The target is a DUF304 domain-containing protein from Streptomyces.

Target sequence: MELSPSTLNRLANSALGAIPAVVGVAYATQADGESSRLVAWAAVIGFAFIAVRGYRLGVTCDNSKATIRGYLRTRVIVREHITAVSDFPAFRWTTRTGRKRWTPITAFIASPSETAGSRLSKERITAKLRRWARH

Starting nanobody (VHH), numbered sequentially along the chain: QVQLVESGGGLVQAGGSLRLSCTASGYIDYIVIMAWYRQAPGKERELVAAIMSTGKIVYADSVKGRFTISRDNTKNTVSLQMDSLKPEDTAVYYCNALIWPKEYDIDIEFWGQGTQVTVSS

The two are predicted to dock like this:
Amino acid sequence: MELSPSTLNRLANSALGAIPAVVGVAYATQADGESSRLVAWAAVIGFAFIAVRGYRLGVTCDNSKATIRGYLRTRVIVREHITAVSDFPAFRWTTRTGRKRWTPITAFIASPSETAGSRLSKERITAKLRRWARH
Amino acid sequence: QVQLVESGGGLVQAGGSLRLSCTASGYIDYIVIMAWYRQAPGKERELVAAIMSTGKIVYADSVKGRFTISRDNTKNTVSLQMDSLKPEDTAVYYCNALIWPKEYDIDIEFWGQGTQVTVSS
């Protein structure tokens, strides 16, 4: 089961990296010093990475585990360790050692500027995750 | 199988009010979301309002302050109170329910047949 945001939301998530990367390219092409160009291109690479990760935000669920793709990391949580899915949304889960953990599901966190349809779509996905976790 | 029974549509003058009602019947384990959508001629279907089992409510910007969604948990009924109606609110209004059947590992979505709302100038 693959749970991803709408195409518009995926593009918006990607823009967090893509827009600074484009600005960085413009700066790098106008920079006078070699070290300034090097720093600018390093920043461009970093923002491009964020843009790719932003487009890929989502959750993949199978019979045994959930794979949560965030901006900086991908976390795998065993289904049986999940205790709840919060309204944020986030997985509440327990490690093998008994520590309680909270992992946000970044792809579906509500945005202040989102449409009503987008917000409802995210609420539907949260409901699917709750059902999946109870099995 | 779940059936959505809609009522309350009709013709009303601008500035008037209508109350739409939708009752879910049949084998119902858990209703996750109940919603109202509308579709005007030549336009795409759009969300009007939704209410979740958690109590959260979502309204389209075009209807905020004029429309009120509510539900009766004991009767599995959702209502849409539509006040200060405008000619642009003219559309077919559809009831929608997302249901979590106890016996299946999937969410099941049901739609009503729709009810016409016409707002005259």
């Amino acid at each position: 089961m693959e749970l991803s945001p709408s195409t518009l939301n995926r593009l918006a998530n990607s823009a967090l990296g893509a827009i600074p990367a484009v600005v960085g390219v413009a700066y790098a092409t106008q920079a006078d010093g070699e070290s300034s160009r090097l720093v600018a291109w390093a920043a461009v690479i970093g923002f491009a990475f964020i843009a790719v990760r932003g487009y890929r935000l989502g959750v993949t669920c199978d019979n045994s585990k959930a794979t949560i793709r965030g901006y900086l990391r991908t976390r795998v949580i065993v289904r049986e360790h999940i205790t709840a899915v919060s309204d944020f949304p986030a997985f509440r889960w327990t490690t093998r050692t008994g520590r309680k953990r909270w992992t946000p599901i970044t792809a579906f966190i509500a945005s202040p500027s989102e449409t009503a349809g987008s917000r409802l779509s995210k609420e539907r996905i949260t409901a699917k995750l709750r059902r999946w976790a109870r099995h | 199988q779940v059936q959505l029974v809609e009522s309350g549509g009709g013709l009303v003058q601008a500035g008037g009010s209508l109350r739409l009602s939708c009752t879910a019947s049949g084998y119902i384990d858990y209703i996750v979301i109940m919603a109202w959508y509308r579709q005007a001629p030549g336009k795409e279907r759009e969300l009007v309002a939704a209410i979740m089992s958690t109590g959260k409510i979502v309204y389209a910007d075009s209807v905020k302050g004029r429309f009120t969604i509510s539900r009766d948990n004991t009767k599995n009924t959702v209502s849409l109170q539509m006040d200060s109606l405008k000619p642009e609110d003219t559309a077919v209004y559809y009831c929608n329910a997302l249901i979590w059947p106890k016996e299946y590992d999937i969410d099941i979505e049901f739609w009503g047949q729709g009810t016409q709302v016409t707002v005259s100038s």

All structures and effects on binding described here are computational predictions, not measurements.

## Mutant 1: Trp100→Tyr

The starting nanobody serves as the first working design. Trp100→Tyr changes a CDR3 residue that rests against target Arg131. The predicted affinity is about the same, and Trp100 is kept.

Tyrosine still lies against Arg131 and adds a hydrogen bond to the backbone of target Ala127. The smaller ring appears to be an adequate substitute, with no net benefit from the extra bond.

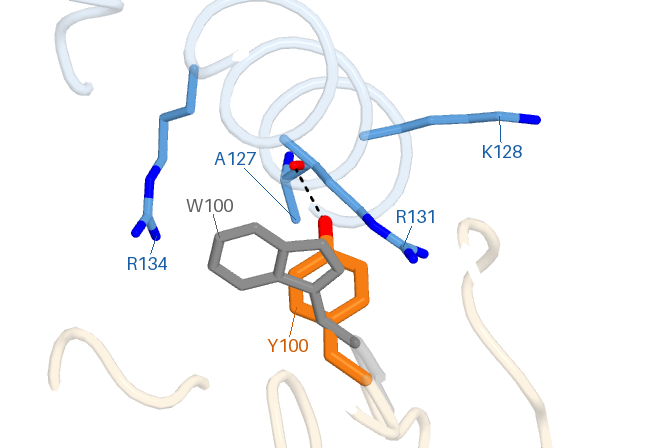
Trp100→Tyr with target Ala127, Lys128, Arg131 and Arg134; in close-ups the old side chain is gray, the new one orange and target residues blue. These views use one predicted model apiece and draw its polar contacts as dashes; some don't hold up in repeat predictions, and the text doesn't count them.

## Mutant 2: Trp100→Lys

Trp100→Lys replaces the same ring beside target Arg131 with a flexible, positive side chain. Per the model, recognition of the target probably remains intact, and the working design is unchanged.

Lys100 brings a like charge near Arg131. Binder Tyr104 and Ile106 lose their backbone hydrogen bonds to that arginine while Asp105 gains one, suggesting that CDR3 can adjust without an aromatic residue here.

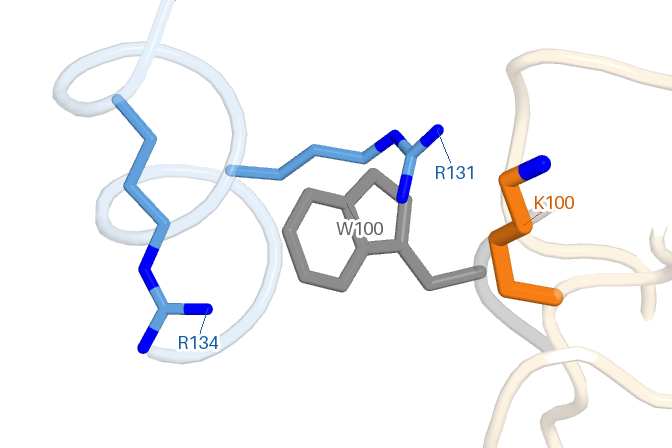
Trp100→Lys with target Arg131 and Arg134.

## Mutant 3: Ile33→Arg

Ile33→Arg alters a CDR1 residue that sits against target Leu120 and Arg124. Modelled in complex with the target, the mutant seems a far weaker binder and is set aside.

No reliable pose emerges, so its contacts are unknown. A long, positive side chain would plausibly crowd Leu120 and repel Arg124.

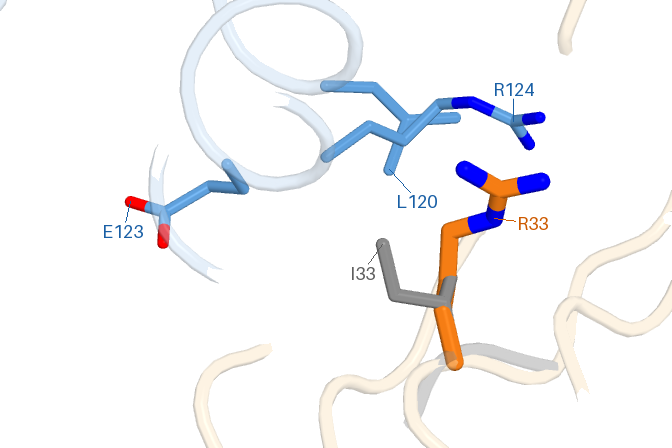
Ile33→Arg, laid onto the working design's pose, with target Leu120, Glu123 and Arg124.

## Mutant 4: Asp107→Gln

Asp107→Gln lengthens and neutralizes a CDR3 side chain that touches target Lys128. Predicted binding goes down, so Asp107 stays.

The model cannot place this mutant with confidence. Target Arg124, Lys128 and Arg131 form a positive stripe along a helix, and removing a nearby negative charge may weaken the attraction to it.

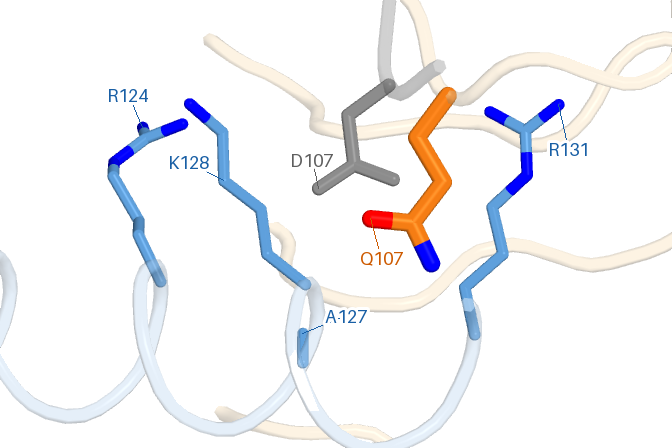
Asp107→Gln with target Arg124, Ala127, Lys128 and Arg131.

## Mutant 5: Val58→Thr

Val58→Thr changes a CDR2 residue in contact with target Ala116 and Arg119. The result is a large loss of predicted affinity, and the mutation is dropped.

The binding geometry is uncertain. Threonine has nearly the shape of valine but carries a hydroxyl in place of a methyl, so the likely cost is burying a polar group in a nonpolar contact.

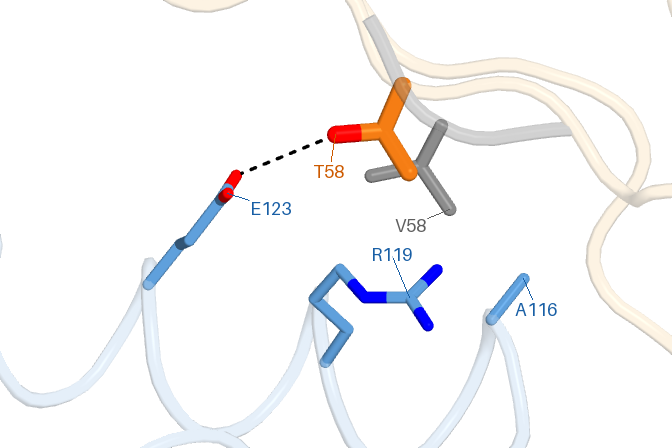
Val58→Thr with target Ala116, Arg119 and Glu123.

## Mutant 6: Lys56→Gly

Lys56→Gly removes a CDR2 side chain that lies along target Glu123 and forms a salt bridge with it. According to the model, this probably impairs recognition, and Lys56 is retained.

There is no dependable pose to inspect. Glycine can supply neither the charge pair nor the side-chain contact, and it may also loosen the loop.

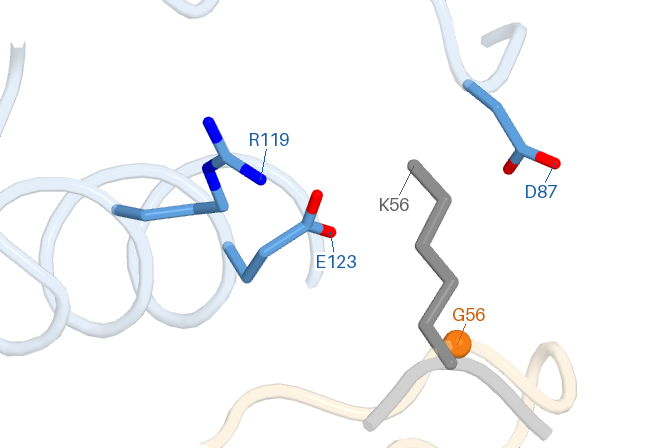
Lys56→Gly with target Asp87, Arg119 and Glu123.

## Mutant 7: Ile57→Tyr

Ile57→Tyr enlarges a CDR2 residue that has no consistent contact with the target. The modelled mutant seems no different as a binder and is not carried forward.

Tyr57 also finds no lasting partner, which probably explains the tolerance. Elsewhere, binder Lys56 reaches target Asp87, and binder Ile106 loses its backbone hydrogen bond to target Arg131.

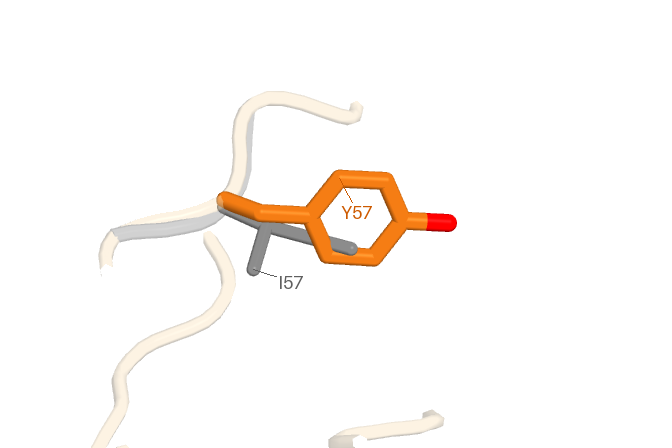
Ile57→Tyr, with no target residue near enough to be drawn.

## Mutant 8: Leu98→Tyr

Leu98→Tyr puts a ring at a CDR3 position that only grazes target Arg124. Computed binding stays about level, and Leu98 remains.

Tyr98 makes fuller contact with Arg124, but the backbones of binder Tyr104 and Ile106 no longer bond to target Arg131. These changes may offset each other, or each may matter little.

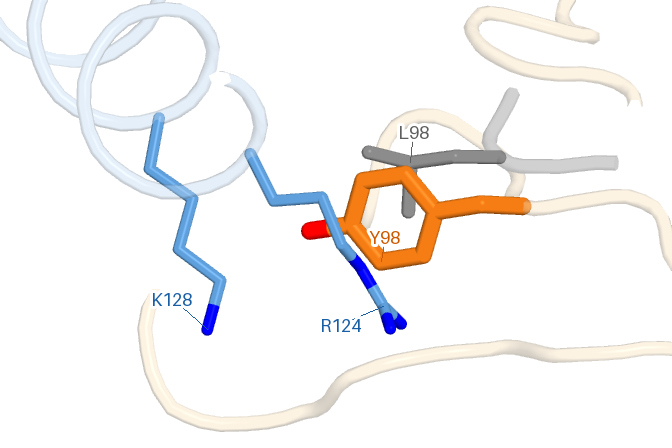
Leu98→Tyr with target Arg124 and Lys128.

## Mutant 9: Val58→Leu

Val58→Leu extends the nonpolar CDR2 side chain that meets target Ala116 and Arg119. Predicted affinity is on a par with that of the working design, which keeps valine.

Leu58 retains Arg119 and trades Ala116 for target Leu120, while binder Ile106 loses its backbone bond to target Arg131. Exchanging one hydrophobic contact for another appears to bring no net advantage.

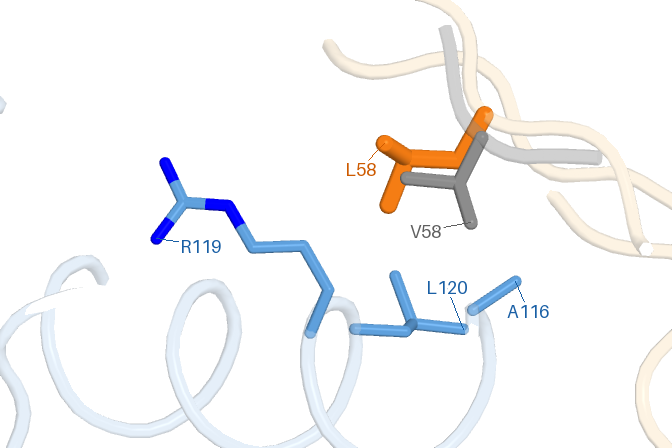
Val58→Leu with target Ala116, Arg119 and Leu120.

## Mutant 10: Ile33→Thr

Ile33→Thr places a smaller, polar residue where CDR1 touches target Leu120 and Arg124. The model suggests that recognition is essentially unaffected, and the mutation is not adopted.

Thr33 keeps only the Arg124 contact. Binder Tyr30, Val32 and Thr54 now touch target Arg131, Lys128 and Ala127, respectively, while binder Tyr104 and Ile106 lose their backbone bonds to Arg131. The new contacts may make up for those lost.

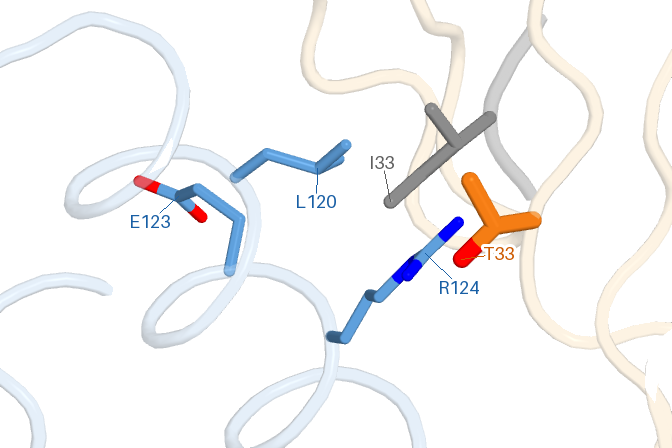
Ile33→Thr with target Leu120, Glu123 and Arg124.

## Mutant 11: Leu98→Lys

Leu98→Lys adds a positive charge where CDR3 lightly brushes target Arg124. In the modelled complex, the mutant appears to bind about as well as the working design, which stands.

The pose shifts, and Lys98 has no stable target contact. Binder Glu109 loses its salt bridge to Arg124, and Ile106 its backbone bond to target Arg131. Binder Val58, Trp100 and Asp107 gain contacts with target Leu120, Lys128 and Arg124, respectively, which may compensate.

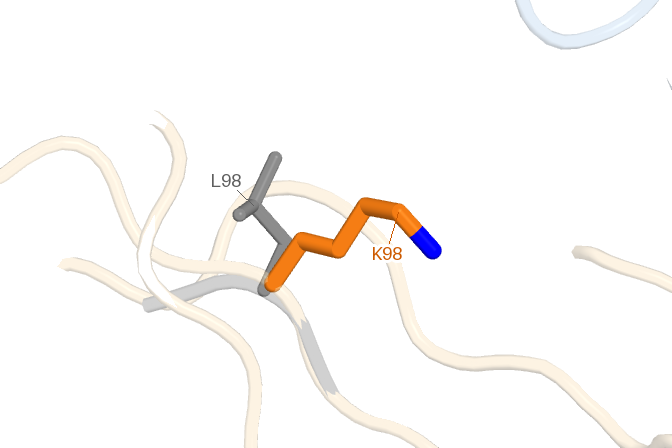
Leu98→Lys, with the old binder laid onto the new pose and no target residue near enough to be drawn.

## Mutant 12: Lys56→Arg

Lys56→Arg preserves the positive charge in CDR2 that pairs with target Glu123. Predicted binding holds steady, so lysine stays.

Arg56 forms salt bridges with both Glu123 and Asp87, a target loop residue, while binder Ile106 loses its backbone bond to target Arg131. Taken with the glycine mutant, this suggests that a long, positive side chain is useful here but that another acidic partner adds little.

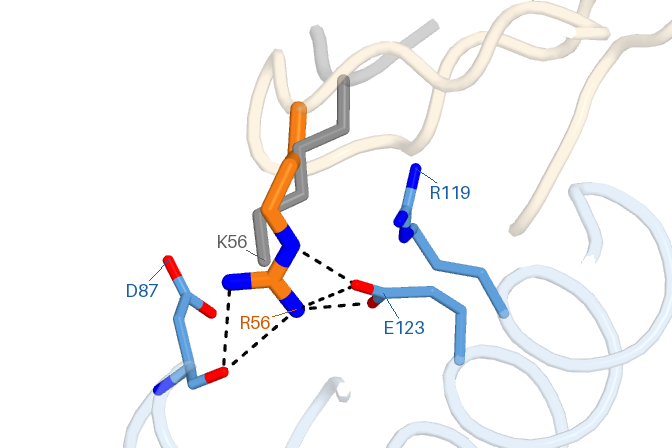
Lys56→Arg with target Asp87, Arg119 and Glu123.

## Mutant 13: Val58→Ile

Val58→Ile adds a carbon to the CDR2 side chain resting on target Ala116 and Arg119. It yields a gain in predicted affinity, and this mutant becomes the working design.

Ile58 keeps both contacts and also reaches target Leu120. Isoleucine branches near the backbone like valine but extends farther, which probably lets it cover Leu120 without giving up Ala116 as leucine does. Unlike threonine, it is wholly nonpolar.

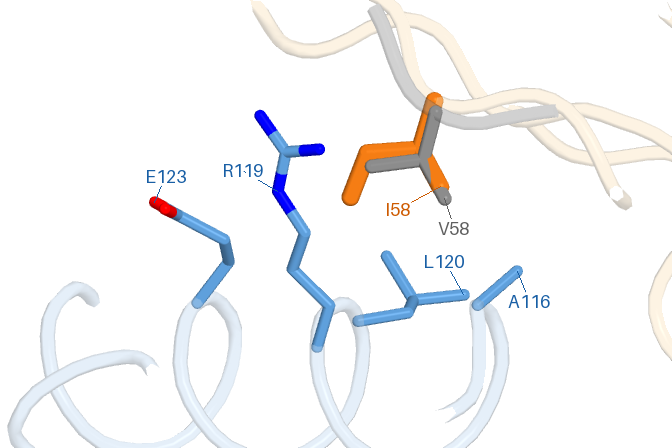
Val58→Ile with target Ala116, Arg119, Leu120 and Glu123.

## Mutant 14: Pro101→Ala

Pro101→Ala changes a CDR3 residue whose backbone accepts a hydrogen bond from target Arg131. Per the model, the mutation probably enhances recognition, and it joins Ile58 in the working design.

Ala101 makes no persistent target contact. Binder Asn96 and Tyr104 lose hydrogen bonds to target Arg124 and Arg131, respectively, and binder Trp100 loses contact with target Ala127. These losses do not explain the gain, although removing the proline ring may let the loop relax.

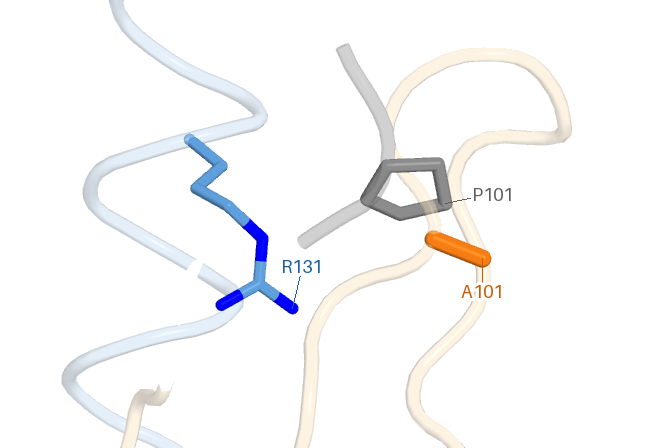
Pro101→Ala with target Arg131.

## Mutant 15: Ile33→Asn

Ile33→Asn introduces a small amide where CDR1 lies against target Leu120 and Arg124. Modelled with the target, the mutant is seemingly a stronger binder and becomes the working design.

Asn33 gives up Leu120 and forms a hydrogen bond with Arg124, and binder Asn96 regains its own bond to that arginine. Framework Leu47 now touches target Gly117, and binder Lys64 no longer sits near the like charge of target Arg119. A compact hydrogen-bond acceptor appears to suit Arg124, which isoleucine and threonine merely touch and arginine would repel.

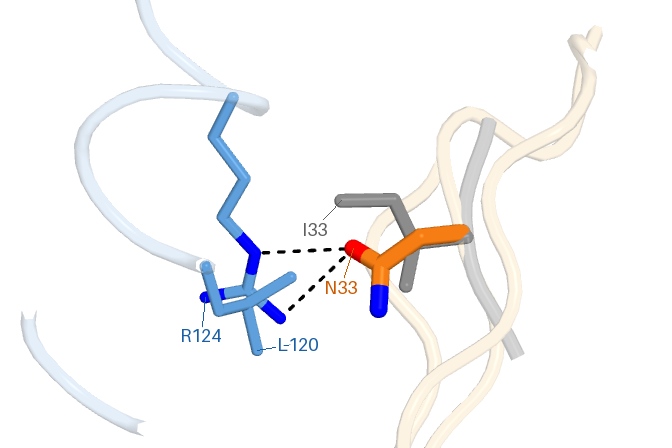
Ile33→Asn with target Leu120 and Arg124.

## Mutant 16: Asn96→Asp

Asn96→Asp gives a negative charge to a CDR3 residue hydrogen-bonded to target Arg124. Expected binding stays put, and Asn96 is kept.

Asp96 turns the hydrogen bond into a salt bridge. Binder Glu109 already pairs with Arg124, so the added attraction may only repay the cost of stripping water from another carboxylate.

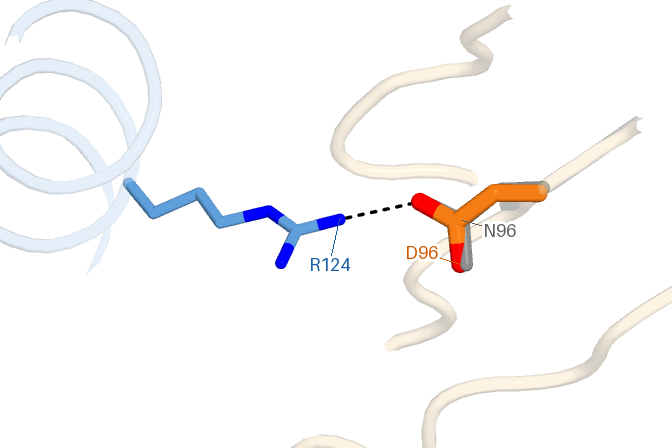
Asn96→Asp with target Arg124.

## Mutant 17: Leu98→Ile

Leu98→Ile moves the branch point of a CDR3 side chain that, in the current working design, rests on target Arg124. Predicted affinity shows no clear change, and leucine is retained.

Ile98 keeps that contact, while binder Glu109 loses its salt bridge to Arg124. As with tyrosine and lysine, the identity of this side chain seems to matter little.

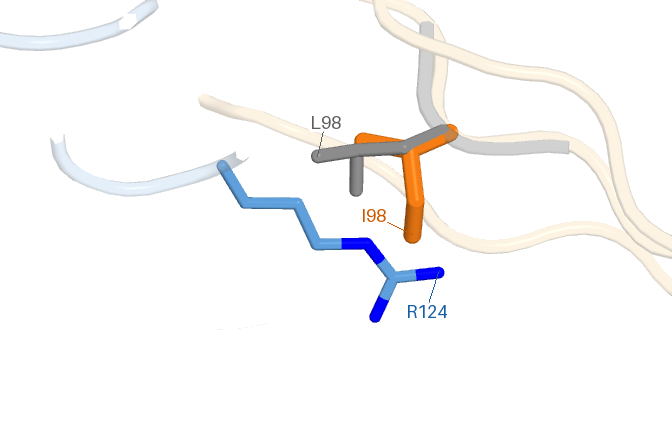
Leu98→Ile with target Arg124.

## Final design

The best design of the series carries Ile33→Asn, Val58→Ile and Pro101→Ala. It is predicted to bind far better than the starting nanobody, and its interface is modelled with moderate confidence.

Final sequence: QVQLVESGGGLVQAGGSLRLSCTASGYIDYIVNMAWYRQAPGKERELVAAIMSTGKIIYADSVKGRFTISRDNTKNTVSLQMDSLKPEDTAVYYCNALIWAKEYDIDIEFWGQGTQVTVSS

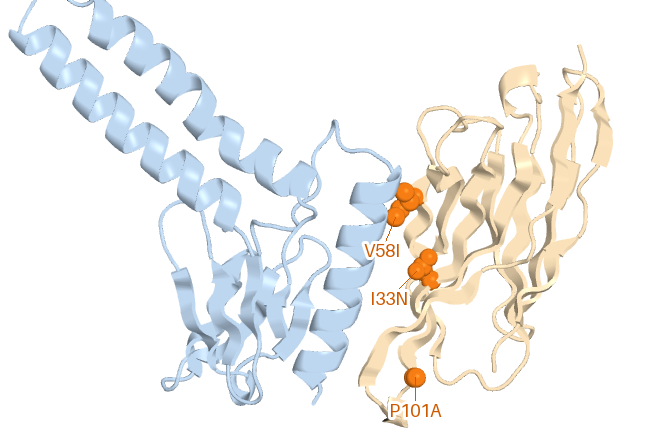
The whole final complex, with the target in pale blue, the binder in pale orange and the side chains that differ from the start as orange spheres.

## What the predictions favor

The predictions favor a binder that covers the helical patch around target Ala116 and Leu120 with nonpolar side chains. Isoleucine is the best residue tried at binder position 58, where it spans target Ala116, Arg119, Leu120 and Glu123 in the final design. Binder Leu47 and Ala50 share this patch and Met52 rests on Glu123, although their contributions are untested.

Around the patch, the model prefers side chains that complement the target's charges. Lysine or arginine at binder position 56 pairs with target Glu123. Aspartate is preferred to glutamine at binder position 107, and in the final design it forms a salt bridge with target Arg131. Asparagine is favored at binder position 33, where it engages target Arg124 alongside binder Asn96 and Glu109. In CDR3, alanine is favored over proline at position 101, for reasons the contacts do not reveal.

Binder positions 57, 96, 98 and 100 tolerate the substitutions tried, and an extra contact there does not by itself raise predicted affinity. The changes to avoid are a polar side chain at binder position 58, a bulky positive one at 33, and removal of the charged side chains at 56 or 107.